# Changing a minibinder against an Actinomycetota antibiotic biosynthesis monooxygenase

Target monooxygenase: MSSTTILSHIRKGSSTMSKVAIWARIPLRPGVREEAAKALQVAIDNANGEEGTLLYILHENAADPDALFFYDLYADADALTAHSSGEGMKVLGGILKEFGAGRPEMQMLTPIIGKGL

Starting minibinder, 87 residues: DDVDGIAERVKKNGGKASAKVPYKRPGDDEEDYLEIDVTKLGDNYVISFFFEGYIVAIFSVKAKNAEELSELVKEKIKKAKEFLEEQ

Co-folded model of the target and the binder:
């Protein structure tokens, strides 16, 4: 029995689902990171209610004190659209308008392998 | 910057292009721009909208060709404006 046969069965079992990830850096006005992160709790709460939003994680980097970072993982392209068309995105937009210092820097990513996929 | 050519520019620029369209929110005194980025991601195109320096909406779509992608971008422009006007 060849390894190719086993691998093709695994891939067929997930053939309709292509996960989408986003890594985003949000530039902030000086000195407001803690306040901005607190305000973003509402966006996290909205994401917790979204079945297709698998991860929605806010990060900070001590070496980059005037920025926050999101890592998002969605079950598929429809899940991304649903999240981005929903109430949480409107809240996020308002928070970024209040605290932000420019457009978010975003990377659209296709997960290949990893624990938690 | 022309939205009509964005799908061809995505192809020519290795899967990434931008455009902007004039937009004035009802009640605003001055026109600004709705900014649009399109990024090819595997079989999908991610269409991102920005206004006044912040994100408005992100959509992911499938398109078979440049004409379909252009139509989808125009459709999503309409949706992004609706989101702005609901705030």
């Amino acid at each position: 029995m060849s390894s190719t046969t086993i691998l093709s069965h695994i891939r067929k079992g997930s053939s309709t689902m292509s996960k989408v990830a986003i890594w985003a850096r949000i530039p902030l006005r000086p000195g407001v990171r803690e306040e901005a992160a607190k305000a973003l709790q509402v966006a996290i709460d909205n994401a917790n209610g979204e079945e297709g939003t698998l991860l929605y994680i806010l990060h900070e980097n001590a070496a980059d004190p005037d920025a926050l970072f999101f890592y998002d993982l969605y079950a598929d392209a429809d899940a991304l659209t649903a999240h981005s068309s929903g109430e949480g995105m409107k809240v996020l937009g308002g928070i970024l308008k209040e605290f932000g210092a420019g457009r978010p820097e975003m990377q659209m990513l296709t997960p290949i392998i990893g624990k938690g996929l | 910057d022309d939205v009509d050519g964005i799908a061809e520019r995505v192809k020519k620029n290795g899967g990434k292009a931008s455009a902007k369209v004039p937009y004035k929110r009802p009640g605003d005194d001055e026109e600004d721009y709705l900014e649009i980025d399109v990024t090819k991601l595997g079989d999908n195109y991610v269409i991102s909208f920005f206004f006044e320096g912040y994100i408005v909406a992100i959509f992911s779509v499938k398109a078979k060709n440049a004409e379909e992608l252009s139509e989808l971008v125009k459709e999503k422009i309409k949706k992004a404006k609706e989101f702005l006007e609901e705030q």

The site on the target combines a helical region, from A77 to K97, with a loop carrying R103 and P104 and strand residues including V20, M106 and M108. The binder meets it mainly with strands 2, 3 and 4, plus loops and helix 2.

All structures and shifts in binding here are predictions, not measurements. Changes are always in the binder, and each mutant is built from and compared with the working design, the best so far.

1. Q: What does F59A/E86D do? A: It is computed to be neutral and is not kept. Alanine on strand 4 gives up most of the ring's contact with target T81 and S85, and the shorter acid on helix 2 loses the salt bridge to target K90. Neither interaction seems essential.

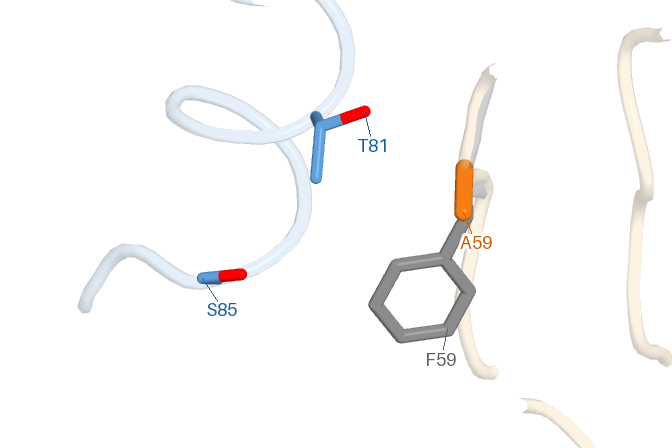
F59A near target T81 and S85, with the old side chain gray, the new one orange and target residues blue. These views use one predicted model apiece and draw its polar contacts as dashes; some don't hold up in repeat predictions, and the text doesn't count them.

2. Q: How does S48M/I58Q fare? A: The pair is computed to be unfavorable. Methionine on strand 3 reaches target M106, while glutamine on strand 4 trades packing against target L80 and M106 for hydrogen bonds to target S84. A polar amide may suit these greasy surroundings poorly, though either change could be responsible.

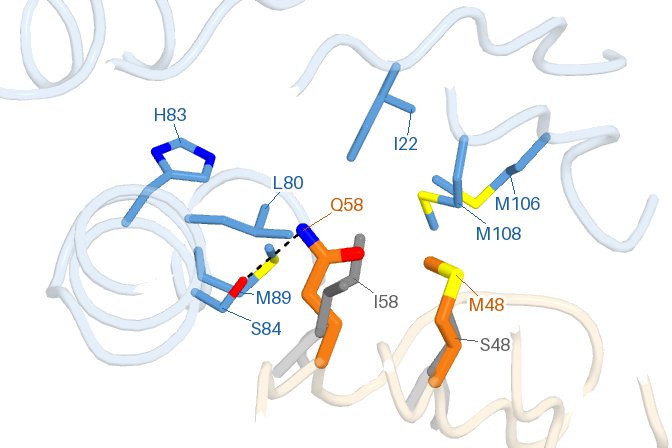
I58Q and S48M among target L80, S84, M89 and M106.

3. Q: What about Y54F/F83K? A: The computed effect is neutral, so the working design stays. Without its hydroxyl, the strand 4 ring still lies against target L96 and K97. Lysine on helix 2 replaces contact with target S85 by a hydrogen bond to the backbone of target S84.

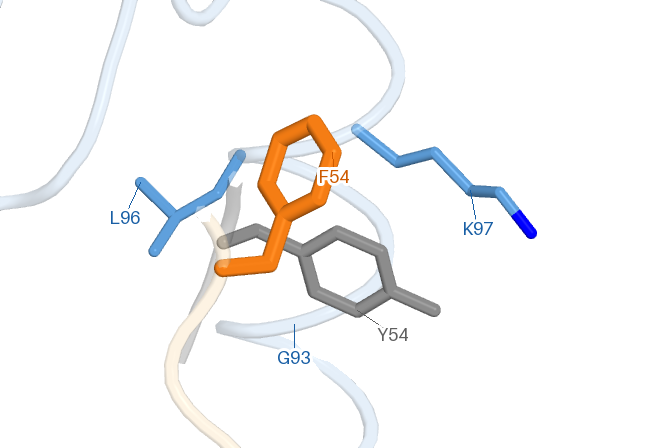
Y54F beside target G93, L96 and K97.

4. Q: Does E52H/F83M make a difference? A: Little, as computed, and it is not adopted. The binder loop loses its salt bridge to target K97, and methionine only grazes target S84 and S85. That bridge appears dispensable.

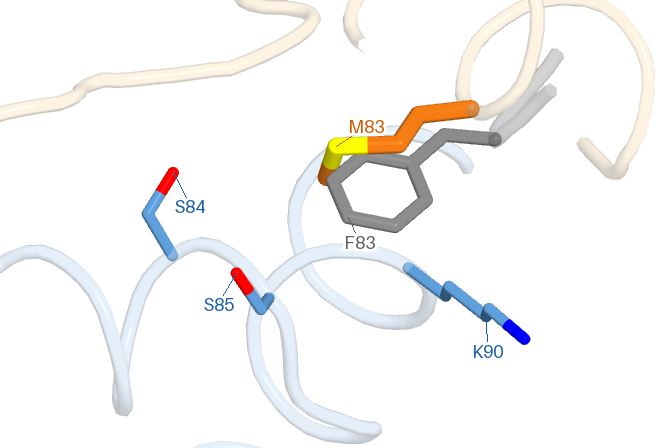
F83M with target S84, S85 and K90.

5. Q: What follows from E35D/F50I? A: This mutant is computed to be unfavorable. Aspartate on strand 2 preserves the salt bridge to target R103, but isoleucine on strand 3 no longer reaches target P104 and M106. Losing the broad ring is the likelier cause.

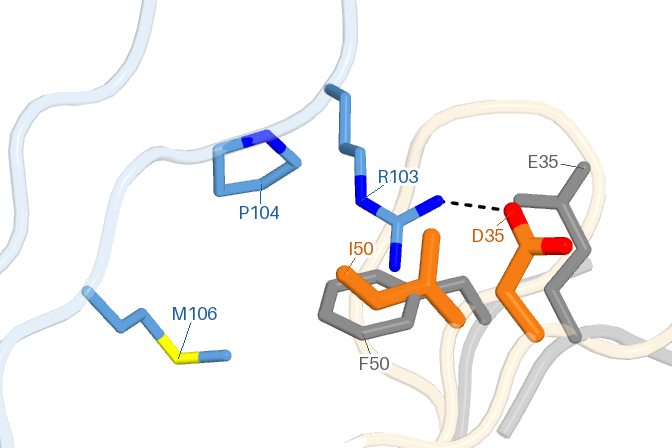
F50I and E35D facing target R103, P104 and M106.

6. Q: And D37P/N44Q? A: It is computed to be unfavorable. Beforehand, D37 pairs with target R103 and N44, on strand 3, brushes target A77. The mutant cannot be placed reliably, so its contacts are unknown. Proline removes the charge and may distort strand 2.

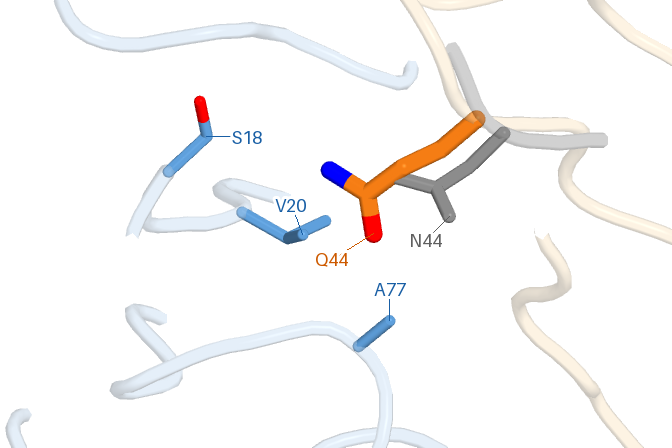
N44Q near target S18, V20 and A77.

7. Q: What happens with E52K/S60D? A: Together they are computed to be unfavorable. Reversing the loop's charge ends the bridge to target K97. On strand 4, aspartate still touches target A77 but loses target L80 and the backbone hydrogen bond to target T81, perhaps because a charge fits badly so near the helix.

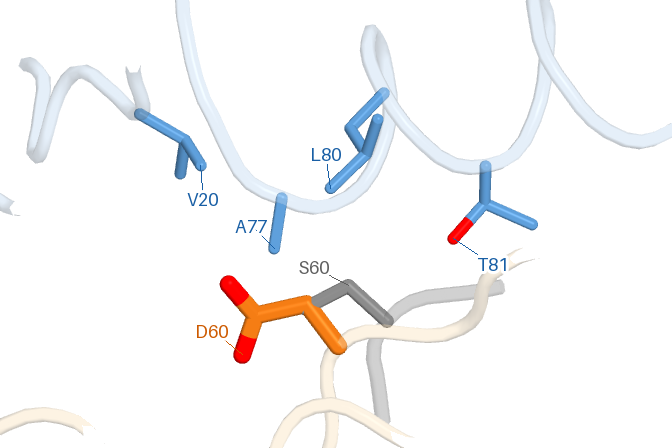
S60D beside target A77, L80 and T81.

8. Q: How does D37Y/G53Q compare? A: Unfavorably, by computation. Tyrosine touches and hydrogen-bonds to target R103 but cannot form a salt bridge. Glutamine in the loop rests on target G102, without the backbone hydrogen bond that glycine makes to target R103.

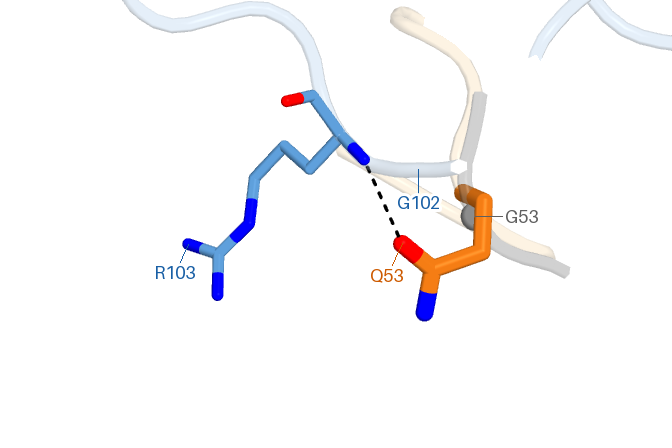
G53Q next to target G102 and R103.

9. Q: What is the effect of E52R/I58T? A: It is computed to be unfavorable. Arginine cannot pair with target K97, and threonine keeps target L80 while losing target S84, M89 and M106. Since mutant 4 tolerates losing the bridge, the added positive charge or the threonine is the more plausible cause.

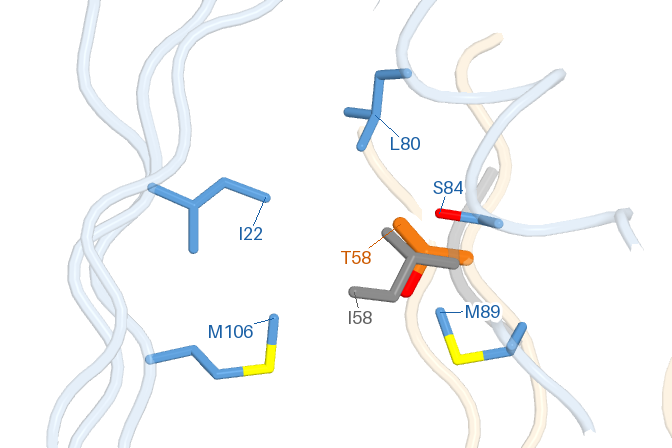
I58T among target L80, S84, M89 and M106.

10. Q: Where does D37Q/G53L lead? A: To a result computed to be unfavorable. Uncharged glutamine hardly reaches target R103, and leucine meets target G102 instead of bonding to the R103 backbone. Binder L41 also leaves target M108 and L109. As in mutant 8, a looser hold on the arginine may be the cost.

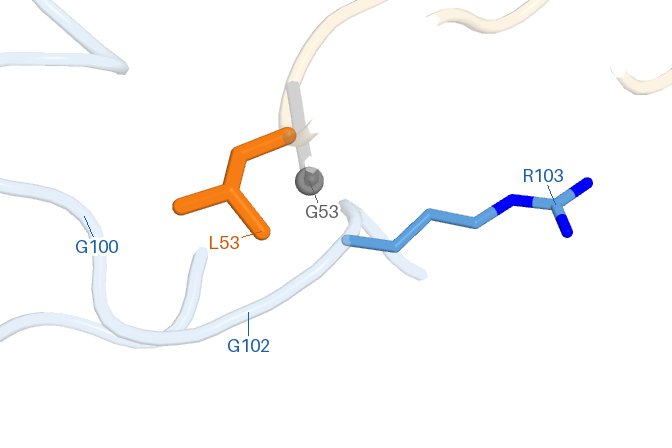
G53L with target G100, G102 and R103.

11. Q: What does K40A/S60A do? A: The pair is computed to be favorable and becomes the working design. Position 40, on strand 2, has no lasting target contact either way. A60 retains target A77 and the backbone hydrogen bond to target T81, while binder F83 gains target G86 and binder I58 loses target M89. A small nonpolar group may sit well against the helix, but the contacts offer no clear explanation.

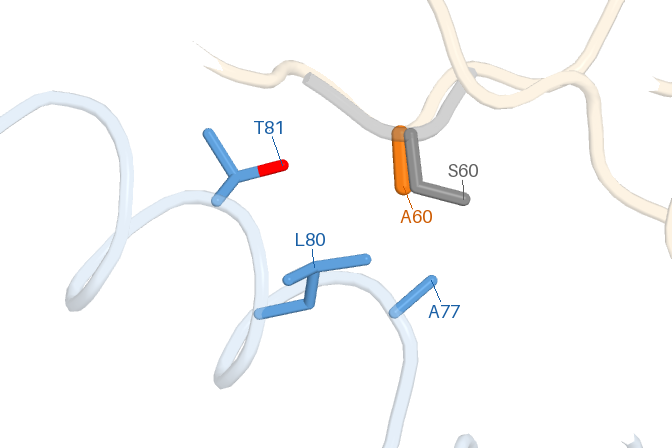
S60A beside target A77, L80 and T81.

12. Q: How about R25F/F50N? A: This one is computed to be strongly unfavorable. The loop change removes a positive charge near target K97, but asparagine loses target P104 and M106, and binder G53 loses its backbone bond to target R103. With mutant 5, this suggests the ring at 50 matters.

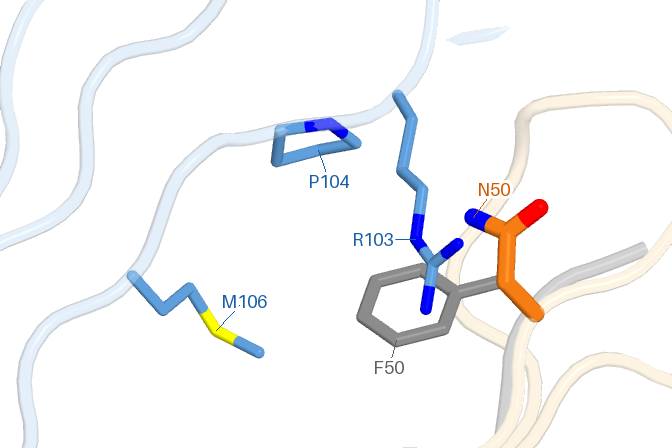
F50N facing target R103, P104 and M106.

13. Q: What comes of V56F/F83H? A: The outcome is computed to be unfavorable. Position 56, on strand 4, only skims target M89 with either side chain. The more polar histidine gives up the contacts that F83 now makes with target S85, G86, M89 and K90, a possible cause.

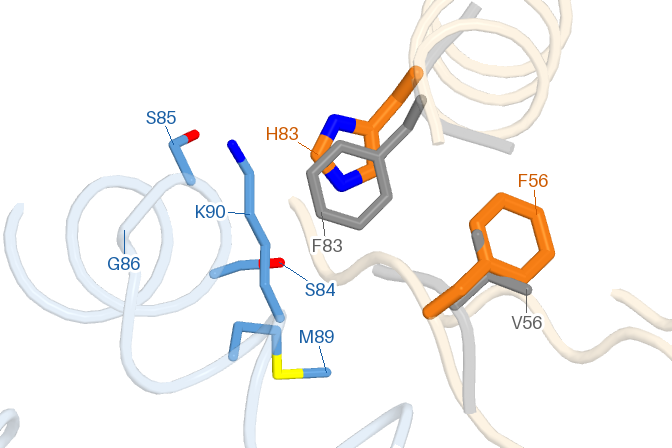
F83H and V56F near target S85, G86, M89 and K90.

14. Q: How does L41M/A60V fare? A: It is computed to be unfavorable. Methionine on strand 2 holds target V20 and M108 but not L109 or T110. Valine loses the backbone hydrogen bond to target T81, perhaps because its branched side chain needs more room.

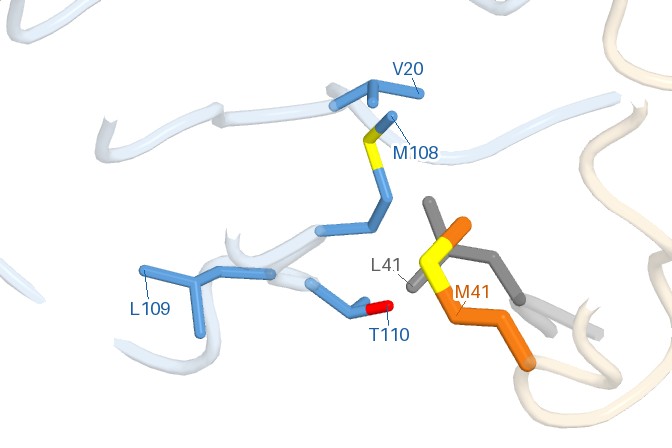
L41M among target V20, M108, L109 and T110.

15. Q: And S48A/F83L? A: These changes are computed to be unfavorable. Position 48 remains marginal to the interface, whereas leucine makes none of the ring's contacts from target S85 to K90. Strand 4 also loses its backbone hydrogen bond with target S84, which may contribute.

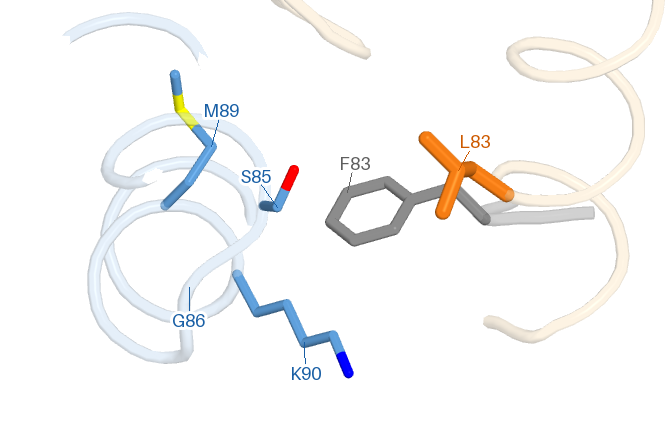
F83L with target S85, G86, M89 and K90.

16. Q: What happens with F50Y/F83L? A: The combination is computed to be unfavorable. Tyrosine keeps target R103 and M106 but loses P104, and leucine just brushes target K90. Because mutant 15 shares F83L, the added hydroxyl cannot be singled out.

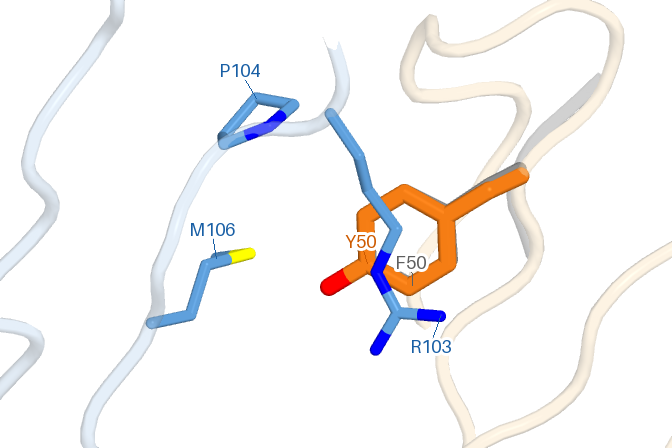
F50Y facing target R103, P104 and M106.

17. Q: What is the effect of G53I/F83W? A: Computation rates it unfavorable. Isoleucine, like glutamine and leucine earlier, touches target G102 and forfeits the backbone bond to target R103, suggesting that the loop needs glycine's flexibility. Tryptophan, though larger than phenylalanine, retains only target S85.

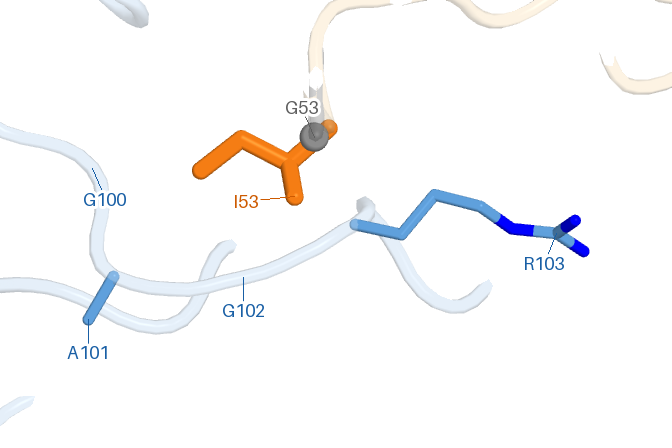
G53I next to target G102 and R103.

18. Q: How does I55P/I58G compare? A: It is computed to be favorable, and both strand 4 changes are carried forward. Proline keeps target M89 and adds target L96 and P104. Glycine sheds packing against target L80, S84 and M106 but preserves the backbone hydrogen bond with S84. Proline's compact nonpolar ring may outweigh that loss, or glycine may let the strand settle; neither is tested alone.

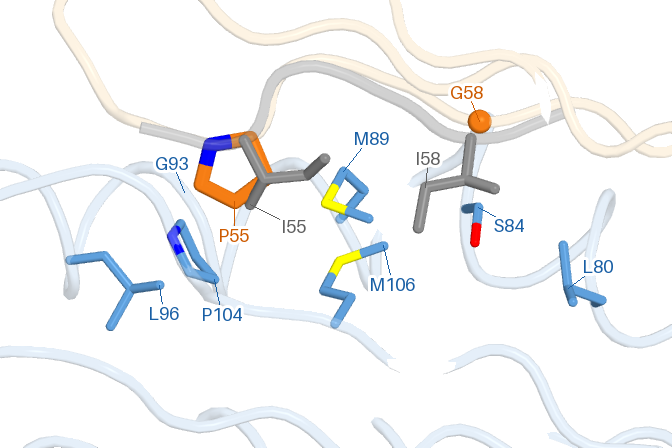
I58G and I55P among target L80, S84, M89, L96, P104 and M106.

19. Q: What about N44H/A57M? A: Computed to be favorable, it becomes the working design. Histidine on strand 3 turns a glancing touch on target A77 into packing. On strand 4, alanine scarcely reaches target S84 and M89, whereas methionine lies against target S85. Binder V46 also regains target L80. The larger side chains probably fill spare room along the helix.

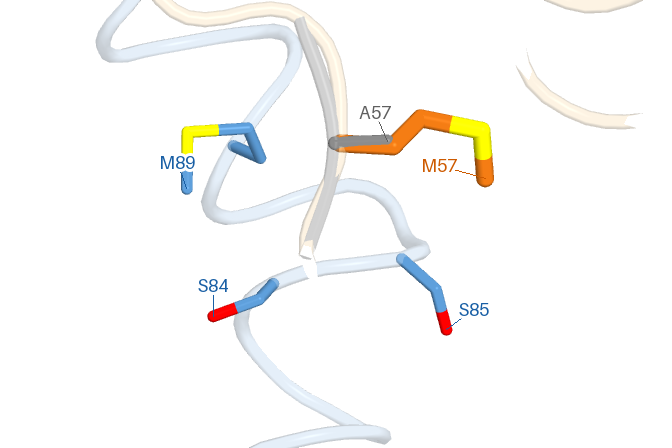
A57M near target S84, S85 and M89.

The best design carries K40A/N44H/I55P/A57M/I58G/S60A and is computed to be far more favorable than the start.

Final sequence: DDVDGIAERVKKNGGKASAKVPYKRPGDDEEDYLEIDVTALGDHYVISFFFEGYPVMGFAVKAKNAEELSELVKEKIKKAKEFLEEQ

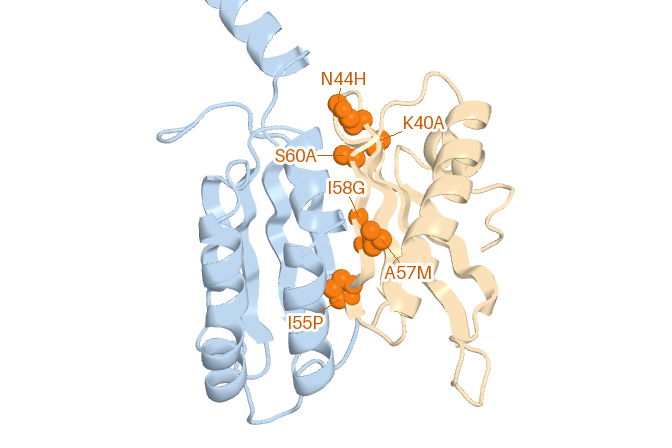
The whole final complex, with the target pale blue, the binder pale orange and side chains that differ from the start as orange spheres.

What does this target want from a binder? Changes come in pairs, so single-position preferences are inferences. Around target R103, the predictions favor acids at binder positions 35 and 37, and phenylalanine at 50 extending over target P104 and M106. They also favor glycine at 53, although its backbone bond is not among the final contacts. Binder T39, L41 and V46 cover target M108, and an aromatic ring at 54 covers target L96 and K97.

Along the target helices, the predictions favor binder P55 with G58, H44 with M57, and a small residue such as alanine at 60, with strand 4 making backbone hydrogen bonds to target T81 and S84. Binder F83 is replaceable at first but seems worth keeping after K40A/S60A, while the salt bridges from binder E52 and E86 appear optional. The predictions disfavor mutants that remove the acid at 37, replace F50, add a bulky side chain at 53, or put a positive charge at 52, glutamine or threonine at 58, or aspartate or valine at 60.